Biochemist: The target is the Fe-S cluster assembly protein SufE from Chromatiales: MSDPKAAIAELNEEFAFFDDWTDRYQYIIDMGKQLPAFPADKQDDAHKFHGCQSQVWFDYAWDGDRLMLQGTSDATIVKGLIALLFRVYNGQTAEDILATDPELLDTLGLKAHLSANRATGLVGMIQKIRSIAAESGH

The starting minibinder is: NKYGDRIKEVEPFMDTDGEEDLAVVYKDEGEEKMVAVREKEAPEIEKVVKNDDEEEQKEFVKKYQ

This is the structural model for those sequences.
């Protein structure tokens, strides 16, 4: 992916392949299956993300000026949502993350089709990633 | 058992026609899959999950495959 805006456009093209939300929901779950394993020794309170009702663990590091993300969840759909967000934000610069309107993700239709709790958790994860980028000094 | 369709999670979502469905996520031979079930089946799903009987859960999932 060249930047977050291009990644979102690609996700929209992928979602357009499916006729209904049952298939798109399954597609999100399938993306979660590709999420790299999150180290078991980091599945602790220090890495816990508190914006979701499910257990979510999160970690990040800067590789030069590029944000590298790791995360997982005990909830299958949340793991899929994490994978989806990493398609957009992993390996991106702080500048590109902050320049990309998070409302562009709304074009995927996630808020309208997820439960309220999952939509809230998704927004919280997006806000966390953007705050990391904002605080990086980039 | 090792071949059972165990229900892992049940998640509400809004389907294309504007009806709320339940995504029943289950394991089939180590692979996570889902079936969409109408919200009216929620009491039966809760019973099947609570009983934690592999064959009962397998039969439930088969209805919607």
């Amino acid at each position: 992916m060249s930047d977050p805006k291009a990644a979102i456009a690609e996700l929209n093209e992928e979602f357009a392949f499916f006729d209904d939300w049952t298939d798109r929901y399954q597609y999100i779950i399938d993306m979660g299956k590709q999420l790299p394993a999150f180290p078991a020794d980091k599945q602790d309170d220090a890495h816990k993300f508190h914006g979701c009702q499910s257990q979510v663990w999160f970690d990040y590091a800067w590789d030069g000026d590029r944000l590298m993300l790791q995360g997982t969840s005990d909830a299958t759909i949340v793991k899929g949502l994490i994978a989806l967000l990493f398609r957009v934000y992993n390996g991106q610069t702080a500048e590109d993350i902050l320049a990309t309107d998070p409302e562009l993700l709304d074009t995927l239709g996630l808020k309208a089709h997820l439960s309220a709790n999952r939509a809230t958790g998704l927004v919280g994860m997006i806000q966390k990633i953007r705050s990391i980028a904002a605080e990086s000094g980039h | 058992n090792k071949y059972g369709d165990r229900i892992k999670e049940v998640e509400p979502f809004m389907d294309t026609d504007g009806e709320e469905d339940l995504a029943v996520v289950y394991k089939d031979e180590g692979e996570e899959k889902m079936v969409a079930v109408r919200e009216k089946e929620a009491p039966e799903i809760e019973k099947v999950v609570k009983n934690d009987d592999e064959e009962e859960q397998k039969e439930f999932v088969k209805k919607y495959q």

All structures and binding outcomes here are computed, not measured.

On the binder's first strand, E9 rests against target A75 and T76 and hydrogen-bonds to T76 and I77. On its third, A36 touches target T22. Tell me plainly whether E9S with A36V helps or harms binding.

Structural biologist: It harms predicted binding. S9 only grazes target T76, and binder K8 and E11 also lose contacts. Serine may be too short, though A36V could share the blame.

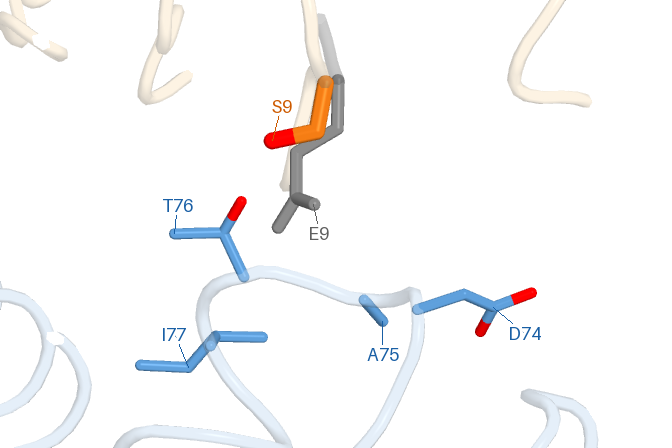
E9S beside target A75, T76 and I77, with the old side chain gray, the new one orange and target residues blue. Only one of the repeated predictions is pictured each time, with dashes for its possible hydrogen bonds; the text follows the consensus of the predictions, so the two can differ.

Biochemist: Binder F13, on the first strand, lies against target W21, T22 and Y25. With E9Y and F13L, is binding tightened or loosened?

Structural biologist: Greatly loosened, by the look of the prediction. No reliable pose emerges. Both a hydrogen-bonding group and an aromatic contact change, so either could be responsible.

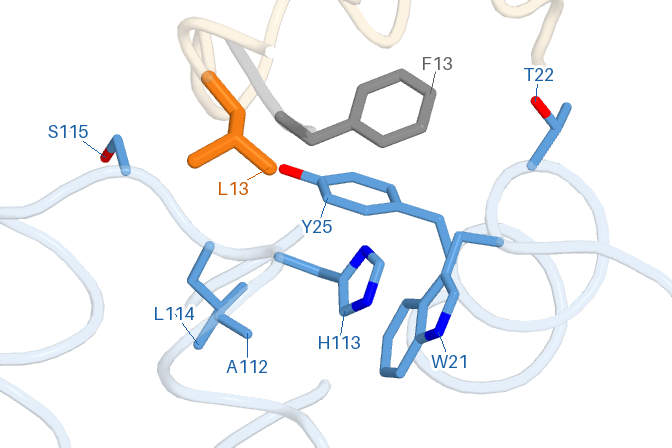
F13L laid onto the earlier design's pose, near target W21, T22 and Y25.

Biochemist: At those same positions, will E9N and F13V let the binder engage more strongly?

Structural biologist: No, far less strongly in the model, with no dependable placement. Both side chains shrink and may fall short of their partners.

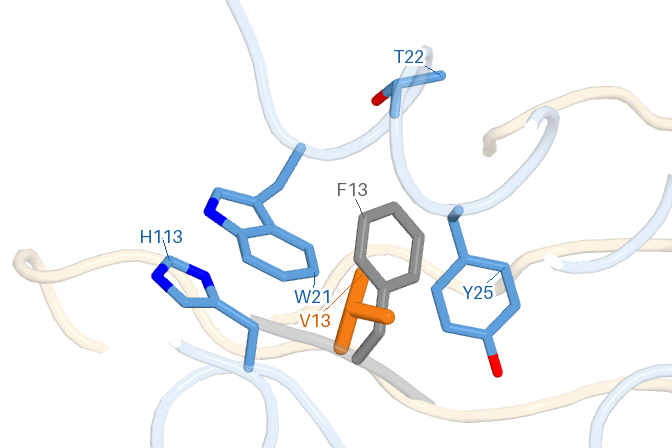
F13V laid onto the earlier design's pose, near target W21, T22 and Y25.

Biochemist: Binder E32, on the third strand, hydrogen-bonds to target T76 and, through its backbone, to target K33. Quick check on E32S: gain, loss, or wash?

Structural biologist: A predicted loss. The backbone bond survives, but the bond to target T76 goes, probably because serine cannot reach it and offers nothing in exchange.

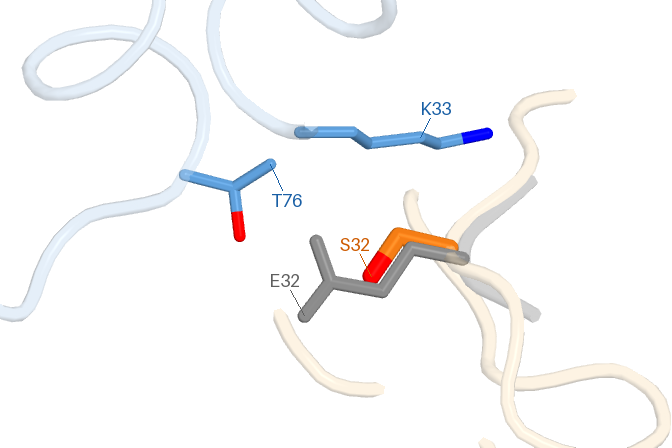
E32S beside target K33 and T76.

Biochemist: First-strand binder E11 touches target I77, hydrogen-bonds to S115 and forms a salt bridge with R118. Does E11Y, together with A36L beside target T22, help or harm?

Structural biologist: It harms predicted binding severely, leaving no trustworthy pose. Losing the charge pair is a plausible cause, but leucine's bulk may contribute.

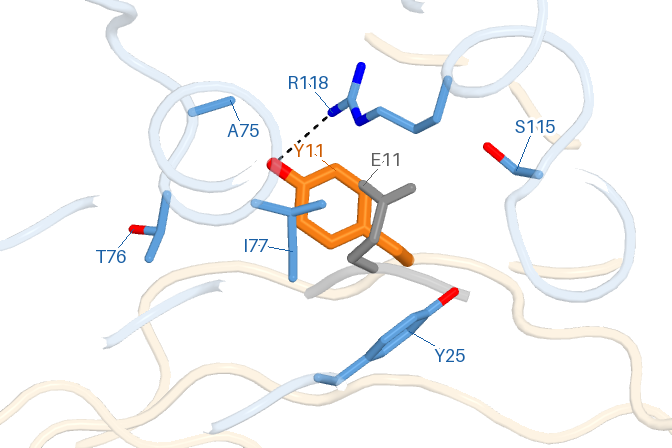
E11Y near target I77, S115 and R118.

Biochemist: With E11H alone, is binding tightened or loosened?

Structural biologist: Sharply loosened, the model suggests, and the binder's placement is uncertain. Neither histidine nor tyrosine supplies glutamate's negative charge, which target R118 appears to favor.

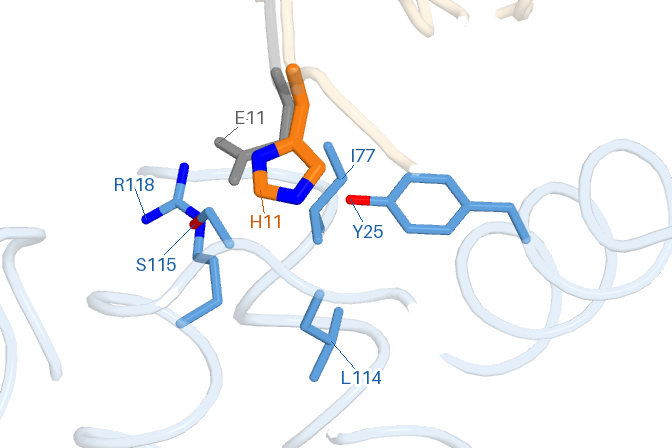
E11H near target I77, S115 and R118.

Biochemist: First-strand binder M14 leans on target H113 and hydrogen-bonds to it through the backbone. Will M14V make the binder engage more strongly?

Structural biologist: No, about as strongly, as computed. V14 keeps those contacts, although binder F13 loses touch with target W21. The working design keeps methionine.

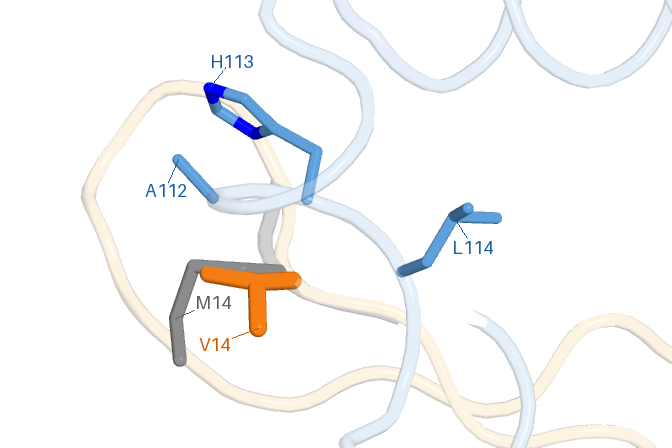
M14V beside target A112, H113 and L114.

Biochemist: And M14H, against that same target histidine: gain, loss, or wash?

Structural biologist: A predicted wash, so M14 stays. The contacts with target H113 persist, presumably because backbone hydrogen bonds can accommodate several different side chains.

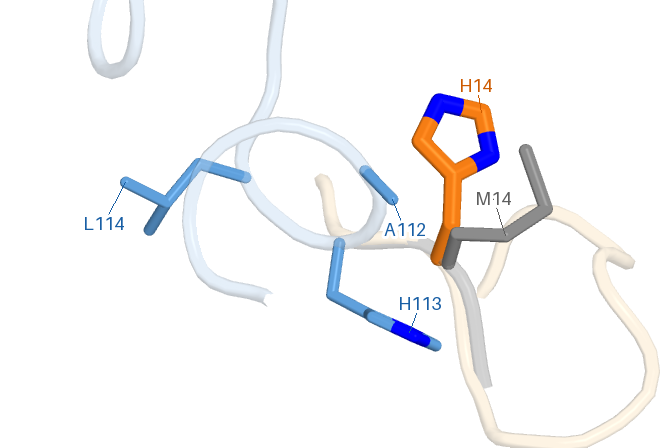
M14H beside target A112, H113 and L114.

Biochemist: Next along the strand, binder D15 just brushes target W21 and H113. Does M14Y with D15E help or harm?

Structural biologist: It does great harm in the prediction, and no convincing complex forms. Tyrosine may exceed the room at position 14, or the longer acid may fit poorly at 15.

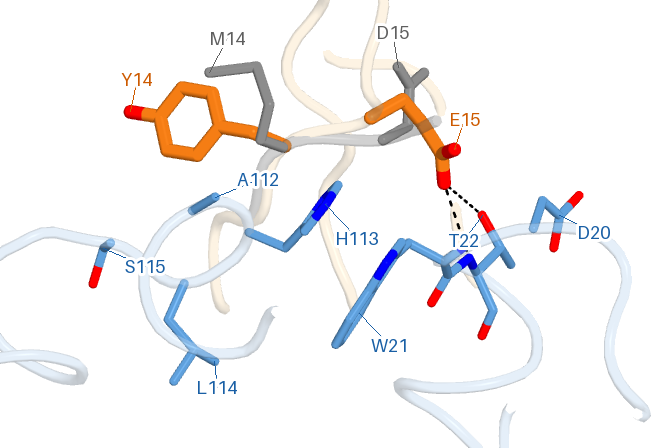
M14Y and D15E near target W21 and H113.

Biochemist: With A36I alone, where the binder's alanine meets target T22, is binding tightened or loosened?

Structural biologist: Loosened, going by the model. I36 still touches T22, but binder M34 loses its backbone bond to target Q26. Extra bulk may displace the strand, consistent with the variants carrying valine or leucine here.

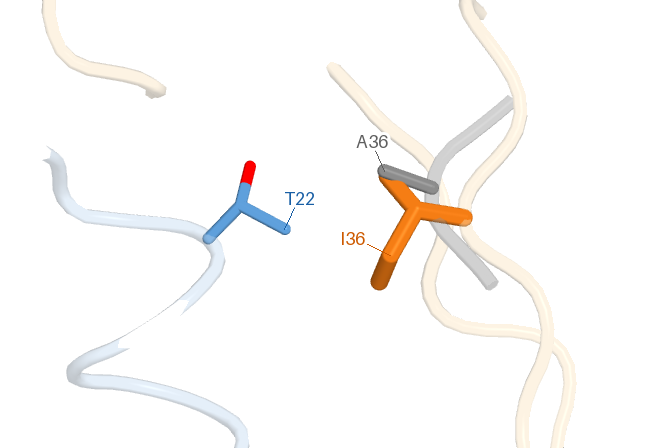
A36I beside target T22.

Biochemist: The binder's second-strand V25 touches target T76, and its third-strand E31 forms a salt bridge with target K33. Will V25Y and E31Y strengthen engagement?

Structural biologist: No, it is expected to be far weaker, with no reliable pose. Crowding at target T76, the missing charge pair, or both could explain that.

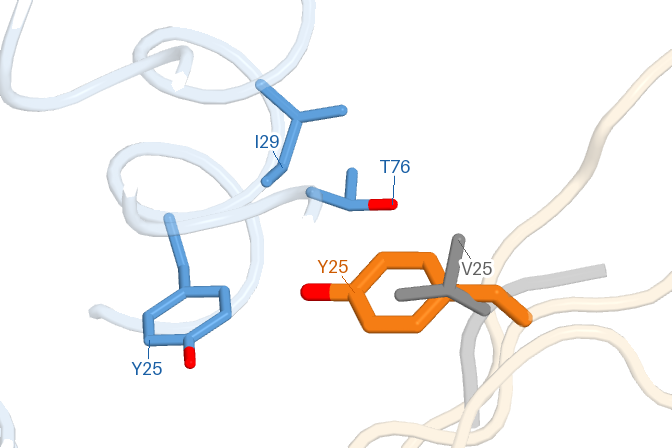
V25Y near target Y25, I29 and T76.

Biochemist: Third-strand binder R38 makes no lasting target contact. Quick check on R38P: gain, loss, or wash?

Structural biologist: A predicted gain, and R38P enters the working design. Proline makes no lasting contact either, so the interface contacts do not explain the improvement.

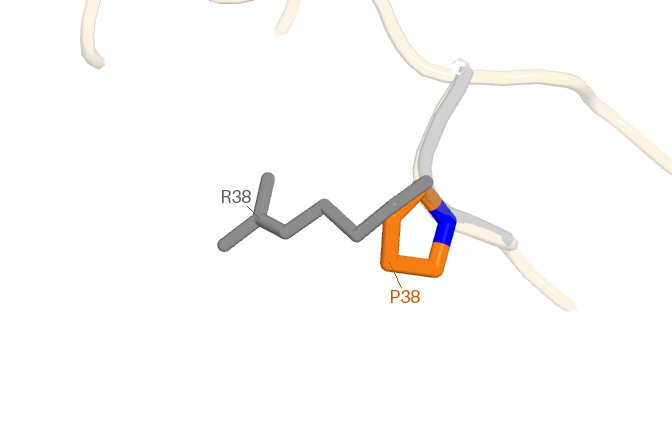
R38P, with no target residue close enough to be drawn.

Biochemist: Binder D15 skims target W21 and H113, while second-strand binder D21 has no consistent target partner. Does D15G with D21L help or harm?

Structural biologist: It helps predicted binding, and both are carried forward. The G15 backbone hydrogen-bonds to target H113, and L21 lightly touches target T22. Glycine's flexibility may permit that bond, and removing two acids may ease repulsion from target D19 and D20. Neither substitution can be credited alone.

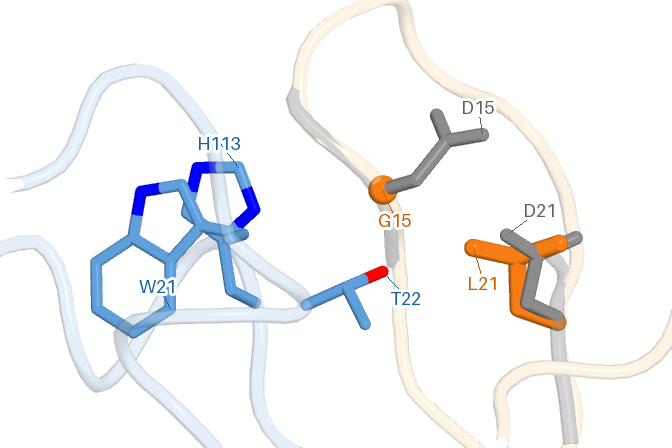
D15G and D21L near target W21, T22 and H113.

Biochemist: First-strand binder P12 grazes target Y25 and S115, and binder F13 now rests on target T22 and Y25. With P12S and F13I, is binding tightened or loosened?

Structural biologist: Loosened, as modelled. S12 brushes only target S115, and I13 keeps target Y25 but loses T22. Binder E11 and M14 also lose hydrogen bonds to target S115 and H113, respectively. The aromatic ring, proline's rigidity, or both may help seat this strand.

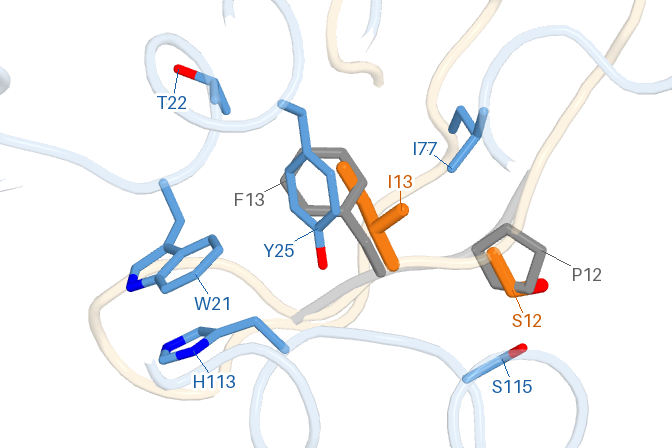
P12S and F13I near target T22, Y25 and S115.

Biochemist: Third-strand binder M34 nestles against target Y25, Q26 and I29, with a backbone bond to Q26. Will M34R let it engage more strongly?

Structural biologist: No, far less strongly in the prediction, which finds no credible placement. This largely nonpolar patch probably suits methionine much better than a charged group.

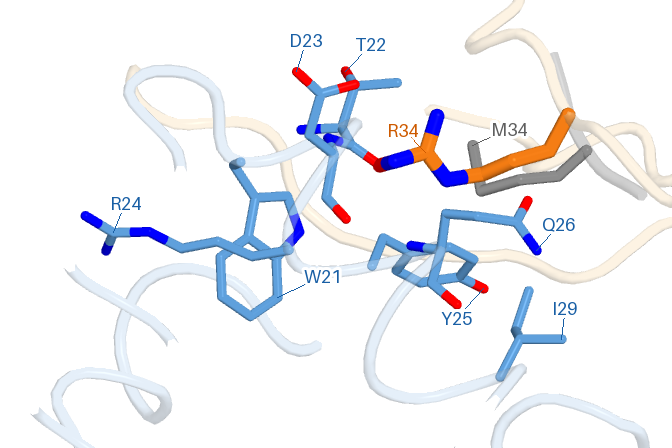
M34R near target Y25, Q26 and I29.

Biochemist: First-strand binder K8 hydrogen-bonds to target T76, as does its neighbor E9. Is K8H with E9N a gain, loss, or wash?

Structural biologist: A computed loss. H8 scarcely reaches target T76, N9 holds no stable contact, and binder E11 loses its bond to target S115. Glutamate's reach and hydrogen bonding at position 9 seem useful, though it never changes alone.

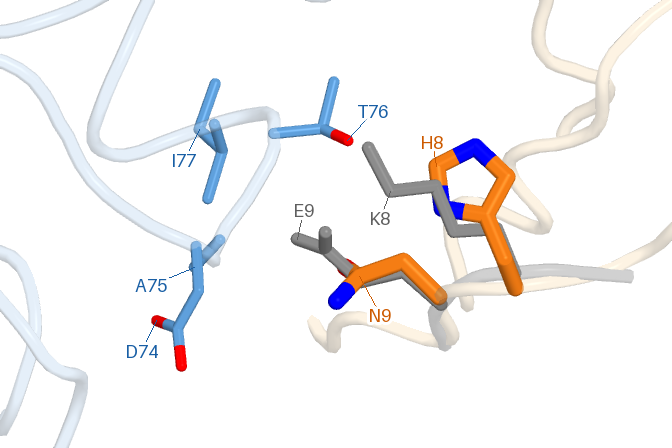
K8H and E9N near target A75, T76 and I77.

Biochemist: First-strand binder D5 has no persistent target contact, while binder E32 bonds to target K33 and T76. Does D5F with E32P help or harm?

Structural biologist: It helps, by prediction, and both join the working design. P32 gives up the hydrogen bond to target T76 but keeps the backbone bond to K33 and fits against I29, K33 and T76. That packing may supply the compensation serine lacks. Binder M34 also regains contact with target T22. F5 finds no regular target partner, but its contribution cannot be excluded.

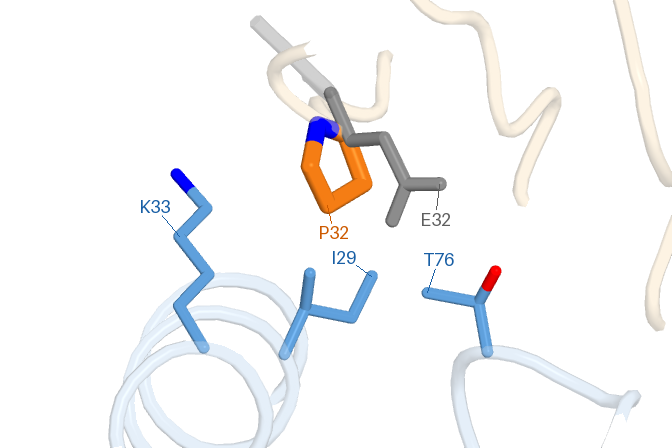
E32P beside target I29, K33 and T76.

Biochemist: Which design comes out best overall?

Structural biologist: The one carrying D5F, D15G, D21L, E32P and R38P, predicted to be far better than the start: NKYGFRIKEVEPFMGTDGEELLAVVYKDEGEPKMVAVPEKEAPEIEKVVKNDDEEEQKEFVKKYQ

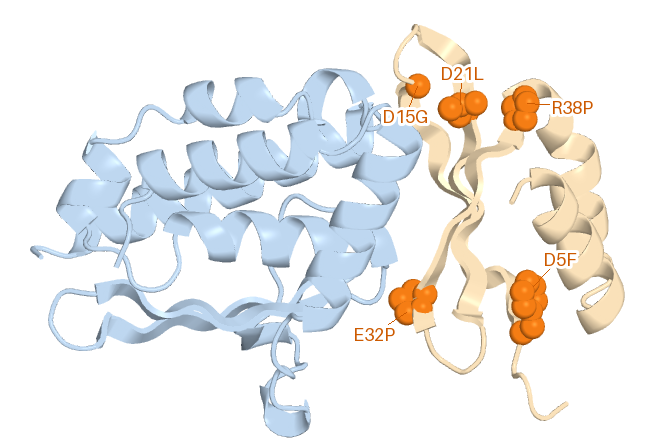
The whole final complex, with the target pale blue, the binder pale orange and side chains that differ from the start as orange spheres.

Biochemist: So what does this target want from a binder?

Structural biologist: The predictions favor an interface carried mainly by the binder's first and third strands. On the first, they favor glutamate at 9 to hydrogen-bond with target T76, glutamate at 11 to pair with target R118, and phenylalanine at 13 against target T22 and Y25. Positions 14 and 15 hold target H113 largely through the backbone. Methionine, valine or histidine serves at 14, and the best design has glycine at 15.

On the third strand, they favor an acid at 31 facing target K33, proline at 32 and methionine at 34 for packing around target I29, and a small alanine at 36 beside target T22. The second strand adds a compact valine at 25 against target T76.

They disfavor removing the charge at binder position 11, putting arginine at 34, shortening 32 to serine or enlarging 36, each of which is supported by a single substitution. Replacing binder E9 or F13, or placing tyrosine at 14, 25 or 31, also looks unfavorable, but that evidence comes only from paired changes.